Substitutions in a helical minibinder against a sigma-70 factor

An exposed phenylalanine, sitting on a helix just before an aspartate, was the most distinctive residue of the site. The target was the DNA-directed RNA polymerase sigma-70 factor of Actinorhabdospora filicis, possibly a single domain of it. All structures and effects on binding described here came from a prediction model, and none from a bench experiment.

Target sequence: MGDAELVSGSPDGFTVLFDRHAAALHRYCARRVGADLADDLVSETYLTAFRARHRFDPARGQALPWLYGICTNLLRRHRRDEARAYKMLARTGVDPLATTDGTDRSLDRVEASMSSRALAGALAALPAKQRDVLLLFAVADLSYPEIAAALSIPDGTVRSRLSRARNTVRTHLTRSLPNRSAS

Starting binder, 66 residues: DEREEREEEKRELKEFFQKIKDLFKERIEDLAKNSGGSPRAVKKLVRFFKRFQKRFEKYLDEFAKE

A model of the two together, with the target as the first chain:
Amino acid sequence: MGDAELVSGSPDGFTVLFDRHAAALHRYCARRVGADLADDLVSETYLTAFRARHRFDPARGQALPWLYGICTNLLRRHRRDEARAYKMLARTGVDPLATTDGTDRSLDRVEASMSSRALAGALAALPAKQRDVLLLFAVADLSYPEIAAALSIPDGTVRSRLSRARNTVRTHLTRSLPNRSAS
Amino acid sequence: DEREEREEEKRELKEFFQKIKDLFKERIEDLAKNSGGSPRAVKKLVRFFKRFQKRFEKYLDEFAKE
């Protein structure tokens, strides 16, 4: 049974939809606001989607972009939490939970840490609408038409926002690296 | 009317949540028994379920105020 039919059906259908996609949505949310708040956001996404299921039109859209659209809208209500998480990572660059025995070479480890800081800084600096498009593309693996559907924007807008977001990220990574060859 | 629609929505939300509870129970039991699930993996799934339950209860409380 397809995702669109599961949205329109009974609560049983929505439970199958949950089982099918909750892990991917959780991964997307966790990359933006951390694992703890992601639990709450996935739950809220599915409750919001369930309440709105009668407004979903399978002839006009696909269930997965629709779910990511709801999730992204809810993430906007947590913009301060998201910005704080990026700002904190950008300032420290160190994940104390990444305490594997440290087998990285010293240079590779420094570059990886600096890239993580620079990336976090770049994400924090993006306008919210550009960050949404970038992360739906890079983390949720949605196609341009799927992102357009998720955000209710034209395909051309997806393309221009993604281009601008990539430029901003590139600029931040270039300015944050110790030398120009590190690209 | 609006009150009847809200009561039906509330009933459907309760049914949805009950089915999610059943699903989490099944996945937790599966993970504990068969798939080589570590205690850590089981704890993460239980934690996710508890947060889902807390959000659902909060949402129903908001319905009760209407």
């Amino acid at each position: 049974m397809g995702d669109a039919e599961l949205v329109s059906g009974s609560p049983d259908g929505f439970t199958v939809l949950f089982d099918r996609h909750a892990a991917a949505l959780h991964r997307y949310c966790a990359r933006r606001v951390g694992a703890d708040l992601a639990d709450d956001l996935v739950s809220e996404t599915y409750l919001t989607a369930f309440r709105a299921r009668h407004r979903f039109d399978p002839a006009r859209g696909q269930a997965l972009p629709w779910l990511y659209g709801i999730c992204t809208n809810l993430l906007r209500r947590h913009r301060r939490d998201e910005a704080r998480a990026y700002k904190m990572l950008a300032r420290t660059g160190v994940d104390p939970l990444a305490t594997t025995d440290g087998t990285d070479r010293s240079l590779d480890r420094v570059e990886a840490s600096m890239s993580s800081r620079a990336l976090a800084g770049a994400l924090a600096a993006l306008p919210a609408k550009q960050r949404d498009v970038l992360l739906l593309f890079a983390v949720a693996d949605l196609s341009y038409p799927e992102i357009a559907a998720a955000l209710s924007i034209p395909d051309g807008t997806v393309r221009s926002r993604l281009s601008r977001a990539r430029n901003t990220v590139r600029t931040h990574l270039t300015r944050s690296l110790p030398n120009r060859s590190a690209s | 009317d609006e009150r009847e629609e809200r009561e039906e929505e509330k009933r459907e939300l309760k049914e949805f949540f009950q089915k999610i509870k059943d699903l989490f129970k099944e996945r937790i039991e599966d993970l504990a028994k068969n798939s080589g699930g570590s205690p850590r993996a089981v704890k993460k799934l239980v934690r996710f379920f508890k947060r889902f339950q807390k959000r659902f209860e909060k949402y129903l409380d908001e319905f009760a105020k209407e």

That phenylalanine, target F18, belonged to a helical surface that also offered hydrophobic F14, L47 and F50, acidic D19, D36, D39 and E44, and basic R51 and R53. The binder met it with two helices. Each mutant was made from the baseline, the best design so far, and compared with it.

Mutant 1. F48→K and Y59→H changed the binder's second helix, where F48 had rested against target F18, D39 and V42, and Y59 had hydrogen-bonded to target R51. Note on this pair: predicted binding went down. The model could not place the mutant reliably. A charge beside F18 and V42 may have been costly, but the two substitutions were not separated here.

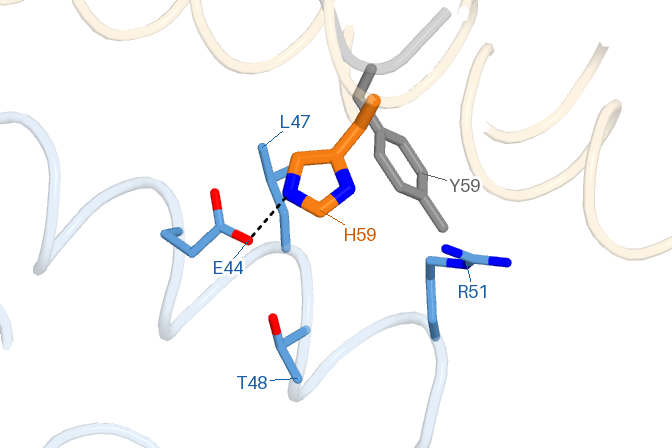
Y59→H near target E44, L47, T48 and R51, with the old side chain gray, the new one orange and target residues blue. These views use one predicted model apiece and draw its polar contacts as dashes; the discussion ignores those that don't recur across predictions.

Mutant 2. L13→I and F16→S fell in the first helix. L13 had touched target F50, while F16 had covered target F14, L47 and F50. From what the model said, the pair likely diminished binding. No dependable arrangement emerged. Small, polar serine would plausibly leave that hydrophobic patch bare, though isoleucine could have contributed.

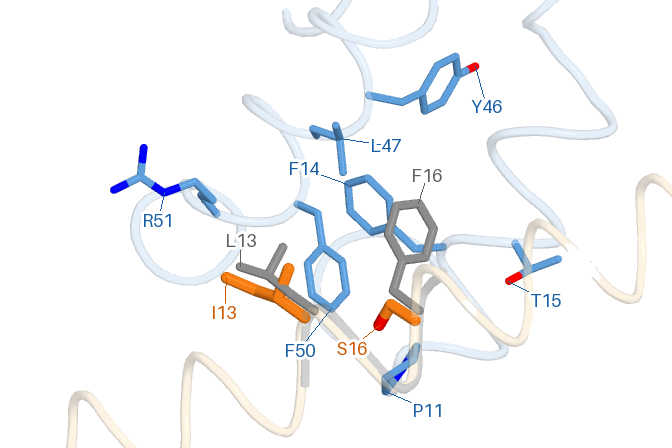
F16→S and L13→I laid onto the earlier design's pose, near target F14, L47 and F50.

Mutant 3. K19→F replaced a lysine that lay against target P11 and formed a salt bridge with target D12. Y59→L replaced the tyrosine bonded to target R51. The predicted interaction lost strength against the baseline, and the docking was uncertain. Neither new side chain could make its predecessor's polar bond, so either might have been responsible.

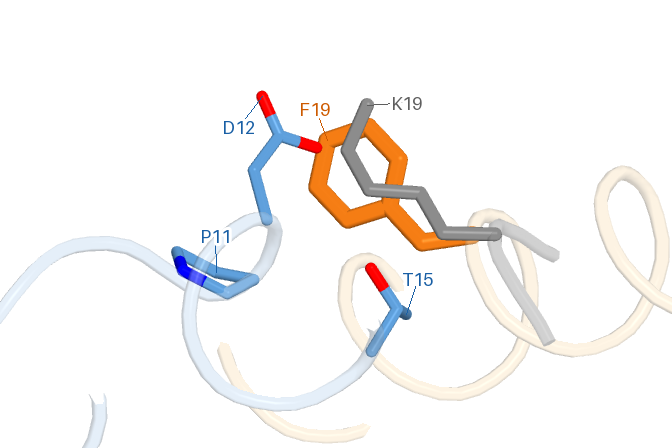
K19→F beside target P11, D12 and T15.

Mutant 4. R27→K altered the salt-bridge partner of target D19, and F52→N replaced a ring lying on target F18 and S43. Note on these substitutions: modelled binding fell. The binder had no well-defined placement. Lysine kept the charge, making the lost ring the more obvious suspect, but F52→N was not tested alone.

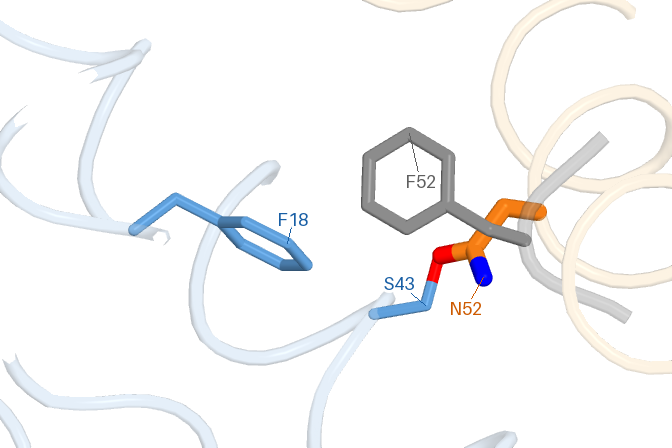
F52→N beside target F18 and S43.

Mutant 5. F52→N, again replacing the ring on target F18 and S43, came with R55→N. R55 had lain along target D40, S43 and E44, bonding to the D40 backbone and pairing with the E44 charge. By the model's account, binding likely weakened. The complex was poorly determined, perhaps because short, neutral asparagines supplied neither hydrophobic cover nor a countercharge.

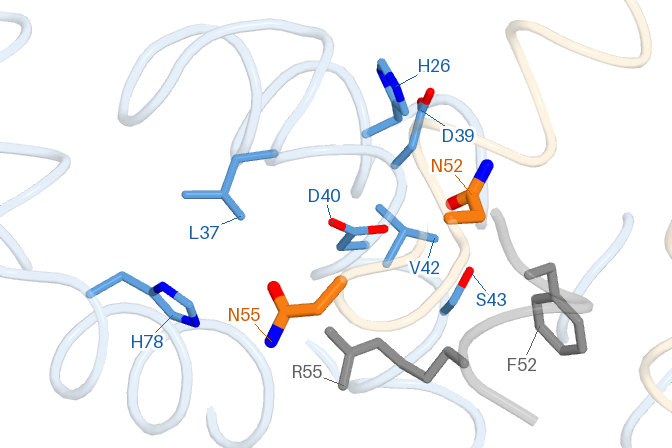
R55→N and F52→N laid onto the earlier design's pose, near target D39, D40, V42 and S43.

Mutant 6. E15→N changed a residue touching target P11, and F48→Y added a hydroxyl to the ring against target F18, D39 and V42. This mutant's computed interaction was weaker than the baseline's, with no trustworthy geometry. The hydroxyl may have fitted poorly, or asparagine, a poor helix former, may have unsettled the first helix.

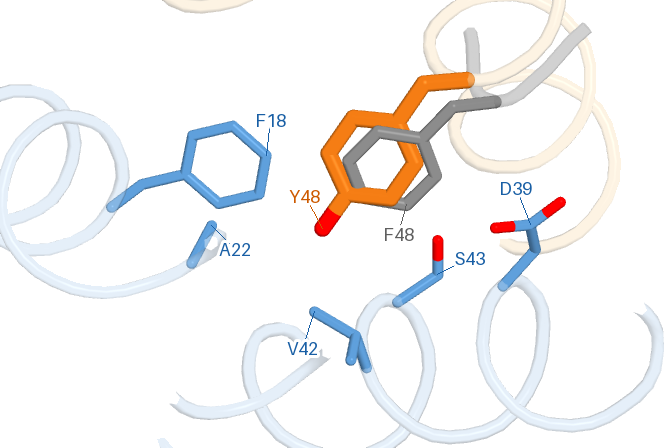
F48→Y near target F18, D39, V42 and S43.

Mutant 7. R27→N alone replaced the arginine paired with target D19. Note on R27→N: expected binding dropped. The model did not settle on a binding mode. Asparagine can donate hydrogen bonds, but was probably too short to reach the carboxylate.

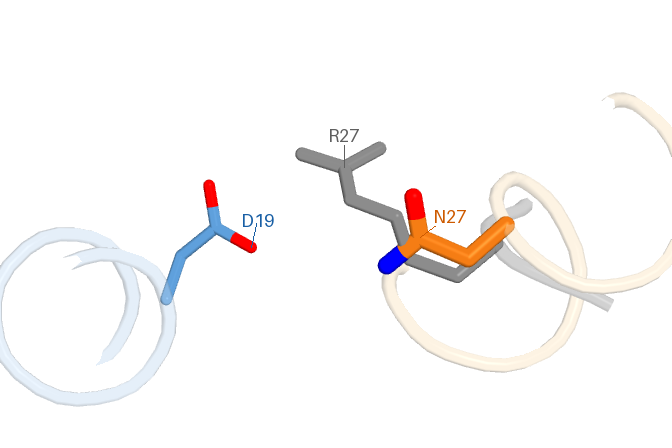
R27→N beside target D19.

Mutant 8. R51→A and K58→R changed the second helix. Binder R51 had bonded to the target D36 backbone and leaned on target D39, whereas K58 had no consistent partner. From what the model said, the pair likely enhanced binding greatly. A51 still touched D39, and R58 found no regular contact. Binder F52 gained contact with target L47 and a backbone hydrogen bond to target S43, while binder R55 left target D40. Helix-friendly alanine may have let the helix seat better, although neither substitution was isolated. Both entered the baseline.

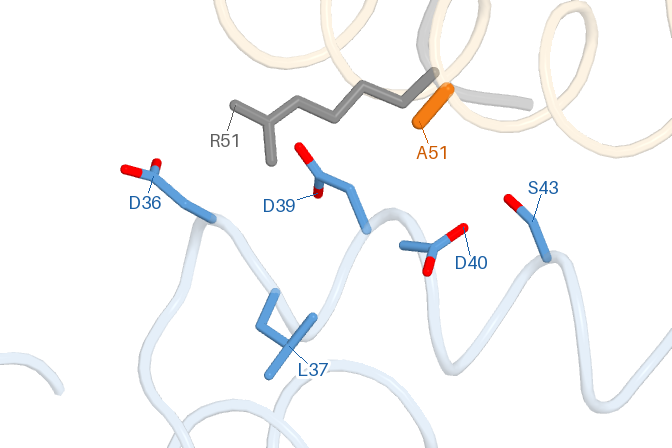
R51→A in the binder, near target D36, D39, D40 and S43.

Mutant 9. I20→V trimmed a side chain that had touched target T15 and F18. The modelled interaction lost strength relative to the new baseline. Valine retained F18 but no longer reached T15, suggesting that isoleucine's extra carbon filled useful space.

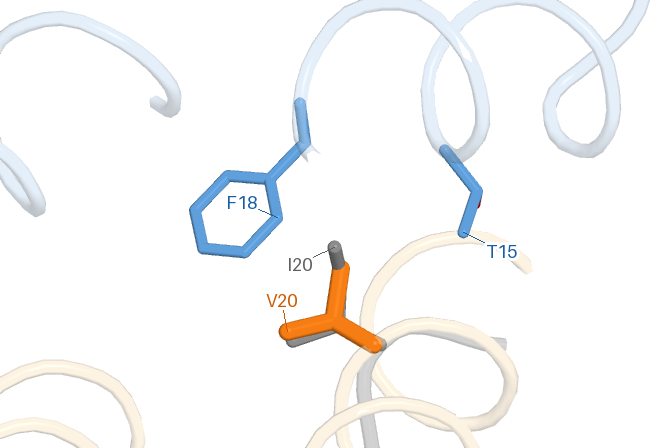
I20→V beside target T15 and F18.

Mutant 10. F16→M replaced the ring covering target F14, L47 and F50. Note on F16→M: predicted binding went down sharply. The binder's position became unreliable. Methionine is hydrophobic but slim and flexible, so this patch appeared to need a broad, rigid ring, consistent with the earlier serine mutant.

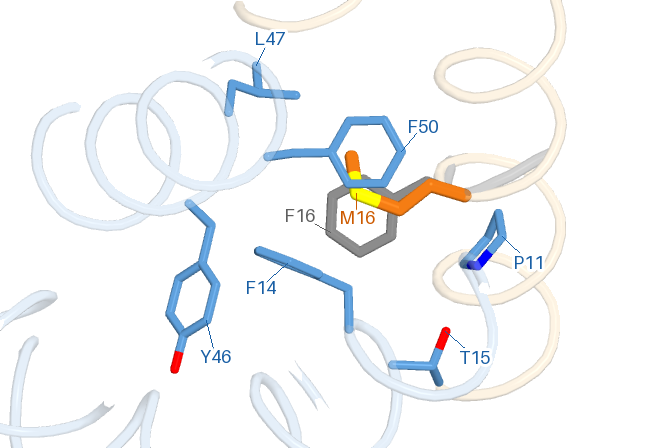
F16→M among target F14, L47 and F50.

Mutant 11. Y59→W enlarged a residue that, in this baseline, simply rested on target R51. According to the model, it likely diminished binding. Tryptophan touched the same arginine and gained no other partner. The contacts did not explain the decline.

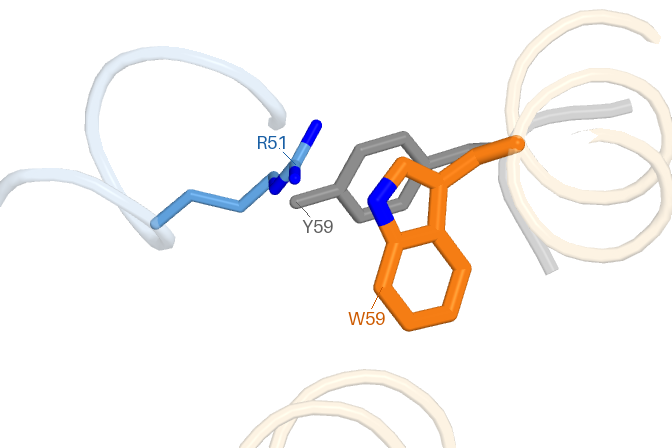
Y59→W beside target R51.

Mutant 12. F24→A removed a ring whose only target partner was F18. The computed interaction was far weaker than the baseline's, and no credible complex formed. Alanine presumably left a gap in the hydrophobic cluster around F18, showing how much can depend on a residue with few partners.

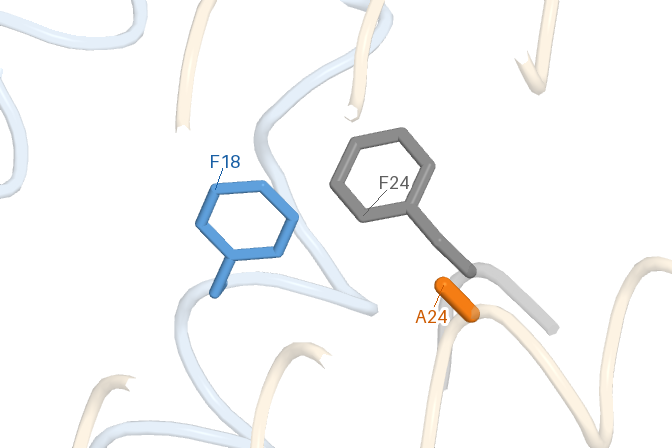
F24→A beside target F18.

Mutant 13. E12→F replaced a glutamate that lay on target F50 and formed a salt bridge with target R53. Note on E12→F: expected binding declined. The ring spread across target G9, S10, P11, F50 and R53. Binder E9 switched from target R51 to R53, binder F16 traded target L47 for T15, and binder L23 lost T15, while binder R55 gained a hydrogen bond to target S43. The wider contact apparently did not repay the lost charge pair and shifted packing.

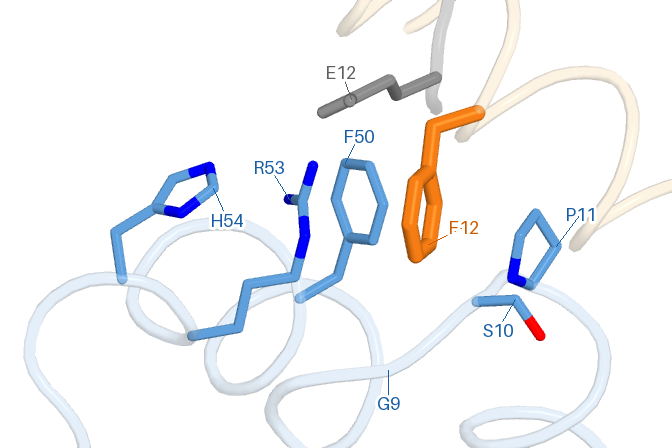
E12→F near target G9, S10, P11, F50 and R53.

Mutant 14. Y59→H, this time alone, replaced the tyrosine resting on target R51. From what the model said, it likely enhanced binding by a wide margin. Histidine hydrogen-bonded to target E44 and R51 and nestled against both and L47. Binder L13 gained target R51, while binder R55 lost L47. The compact ring can both donate and accept hydrogen bonds, which probably let it bridge these oppositely charged residues. Mutant 1 had carried the same substitution, pointing to F48→K as its problem, although the baseline also differed. H59 was carried forward.

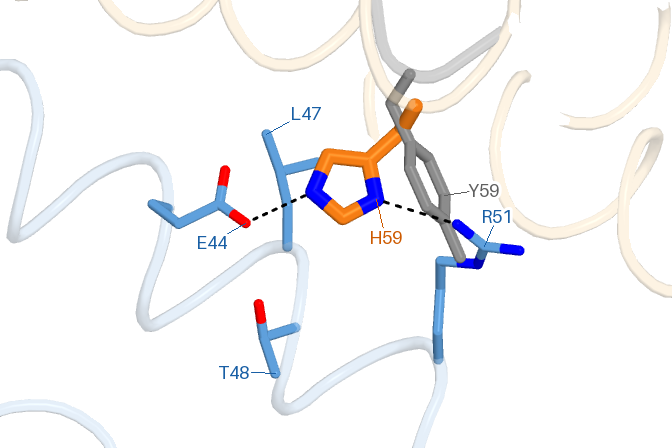
Y59→H among target E44, L47, T48 and R51.

Mutant 15. R27→Y replaced the arginine salt-bridged to target D19. The predicted interaction kept about the strength of the baseline. Tyrosine hydrogen-bonded to D19 instead. Set beside the asparagine result, this suggested that a donor with enough reach mattered more than charge. The baseline retained R27.

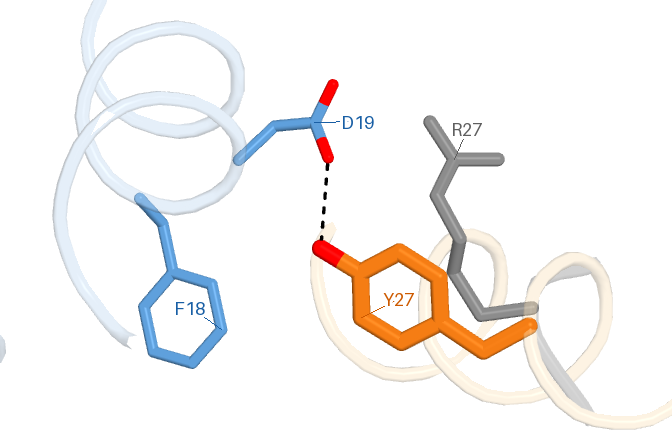
R27→Y near target F18 and D19.

Mutant 16. D22→N changed a binder residue with no lasting target contact, and R47→N replaced an arginine paired with target D36 and D39. Note on this pair: modelled binding stayed roughly put. N22 remained unengaged, and N47 only grazed D39. Those salt bridges may have been worth little because water competes well for exposed charges. Neither substitution was kept.

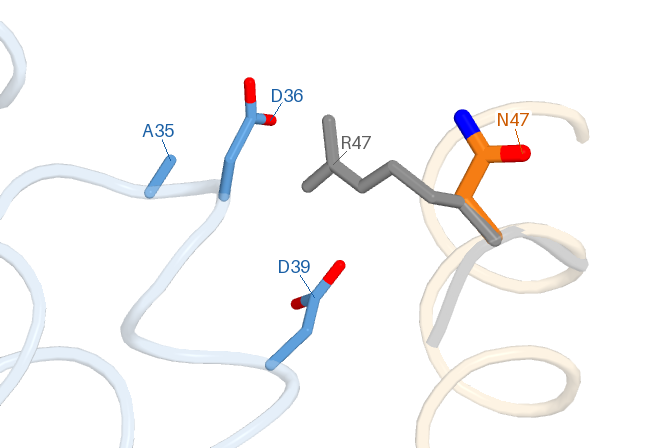
R47→N near target A35, D36 and D39.

The best design overall was mutant 14, carrying R51→A, K58→R and Y59→H. Its interface was modelled with confidence, and its predicted binding was far better than the starting binder's.

Final sequence: DEREEREEEKRELKEFFQKIKDLFKERIEDLAKNSGGSPRAVKKLVRFFKAFQKRFERHLDEFAKE

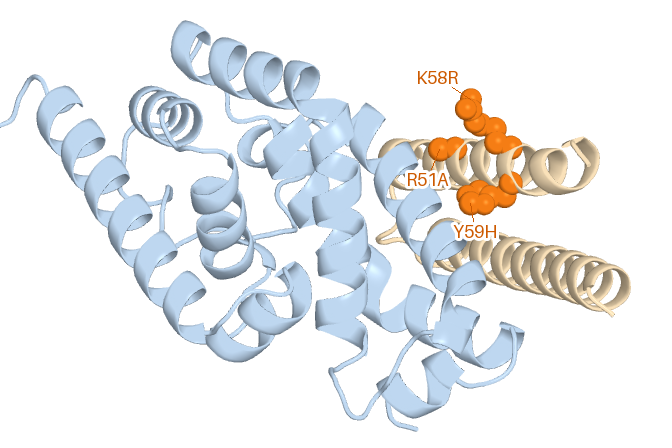
The final complex, with the target pale blue, the binder pale orange and side chains differing from the start as orange spheres.

The predictions favored large hydrophobic binder residues at the centre of this site: F16 over target F14, L47 and F50, and I20 and F24 against target F18. Binder F48 and F52 completed that cluster, though they were only changed in double mutants. Around it, the model preferred a long hydrogen-bond donor at binder position 27 for target D19, glutamate at 12 for target R53, and histidine at 59 between target E44 and R51. Alanine at binder 51 was favored together with arginine at 58, while the salt bridges from binder 47 looked dispensable. The changes to avoid, by these predictions, were smaller or more flexible side chains in the hydrophobic centre, a short side chain at 27, and bulky replacements such as phenylalanine at 12 or tryptophan at 59.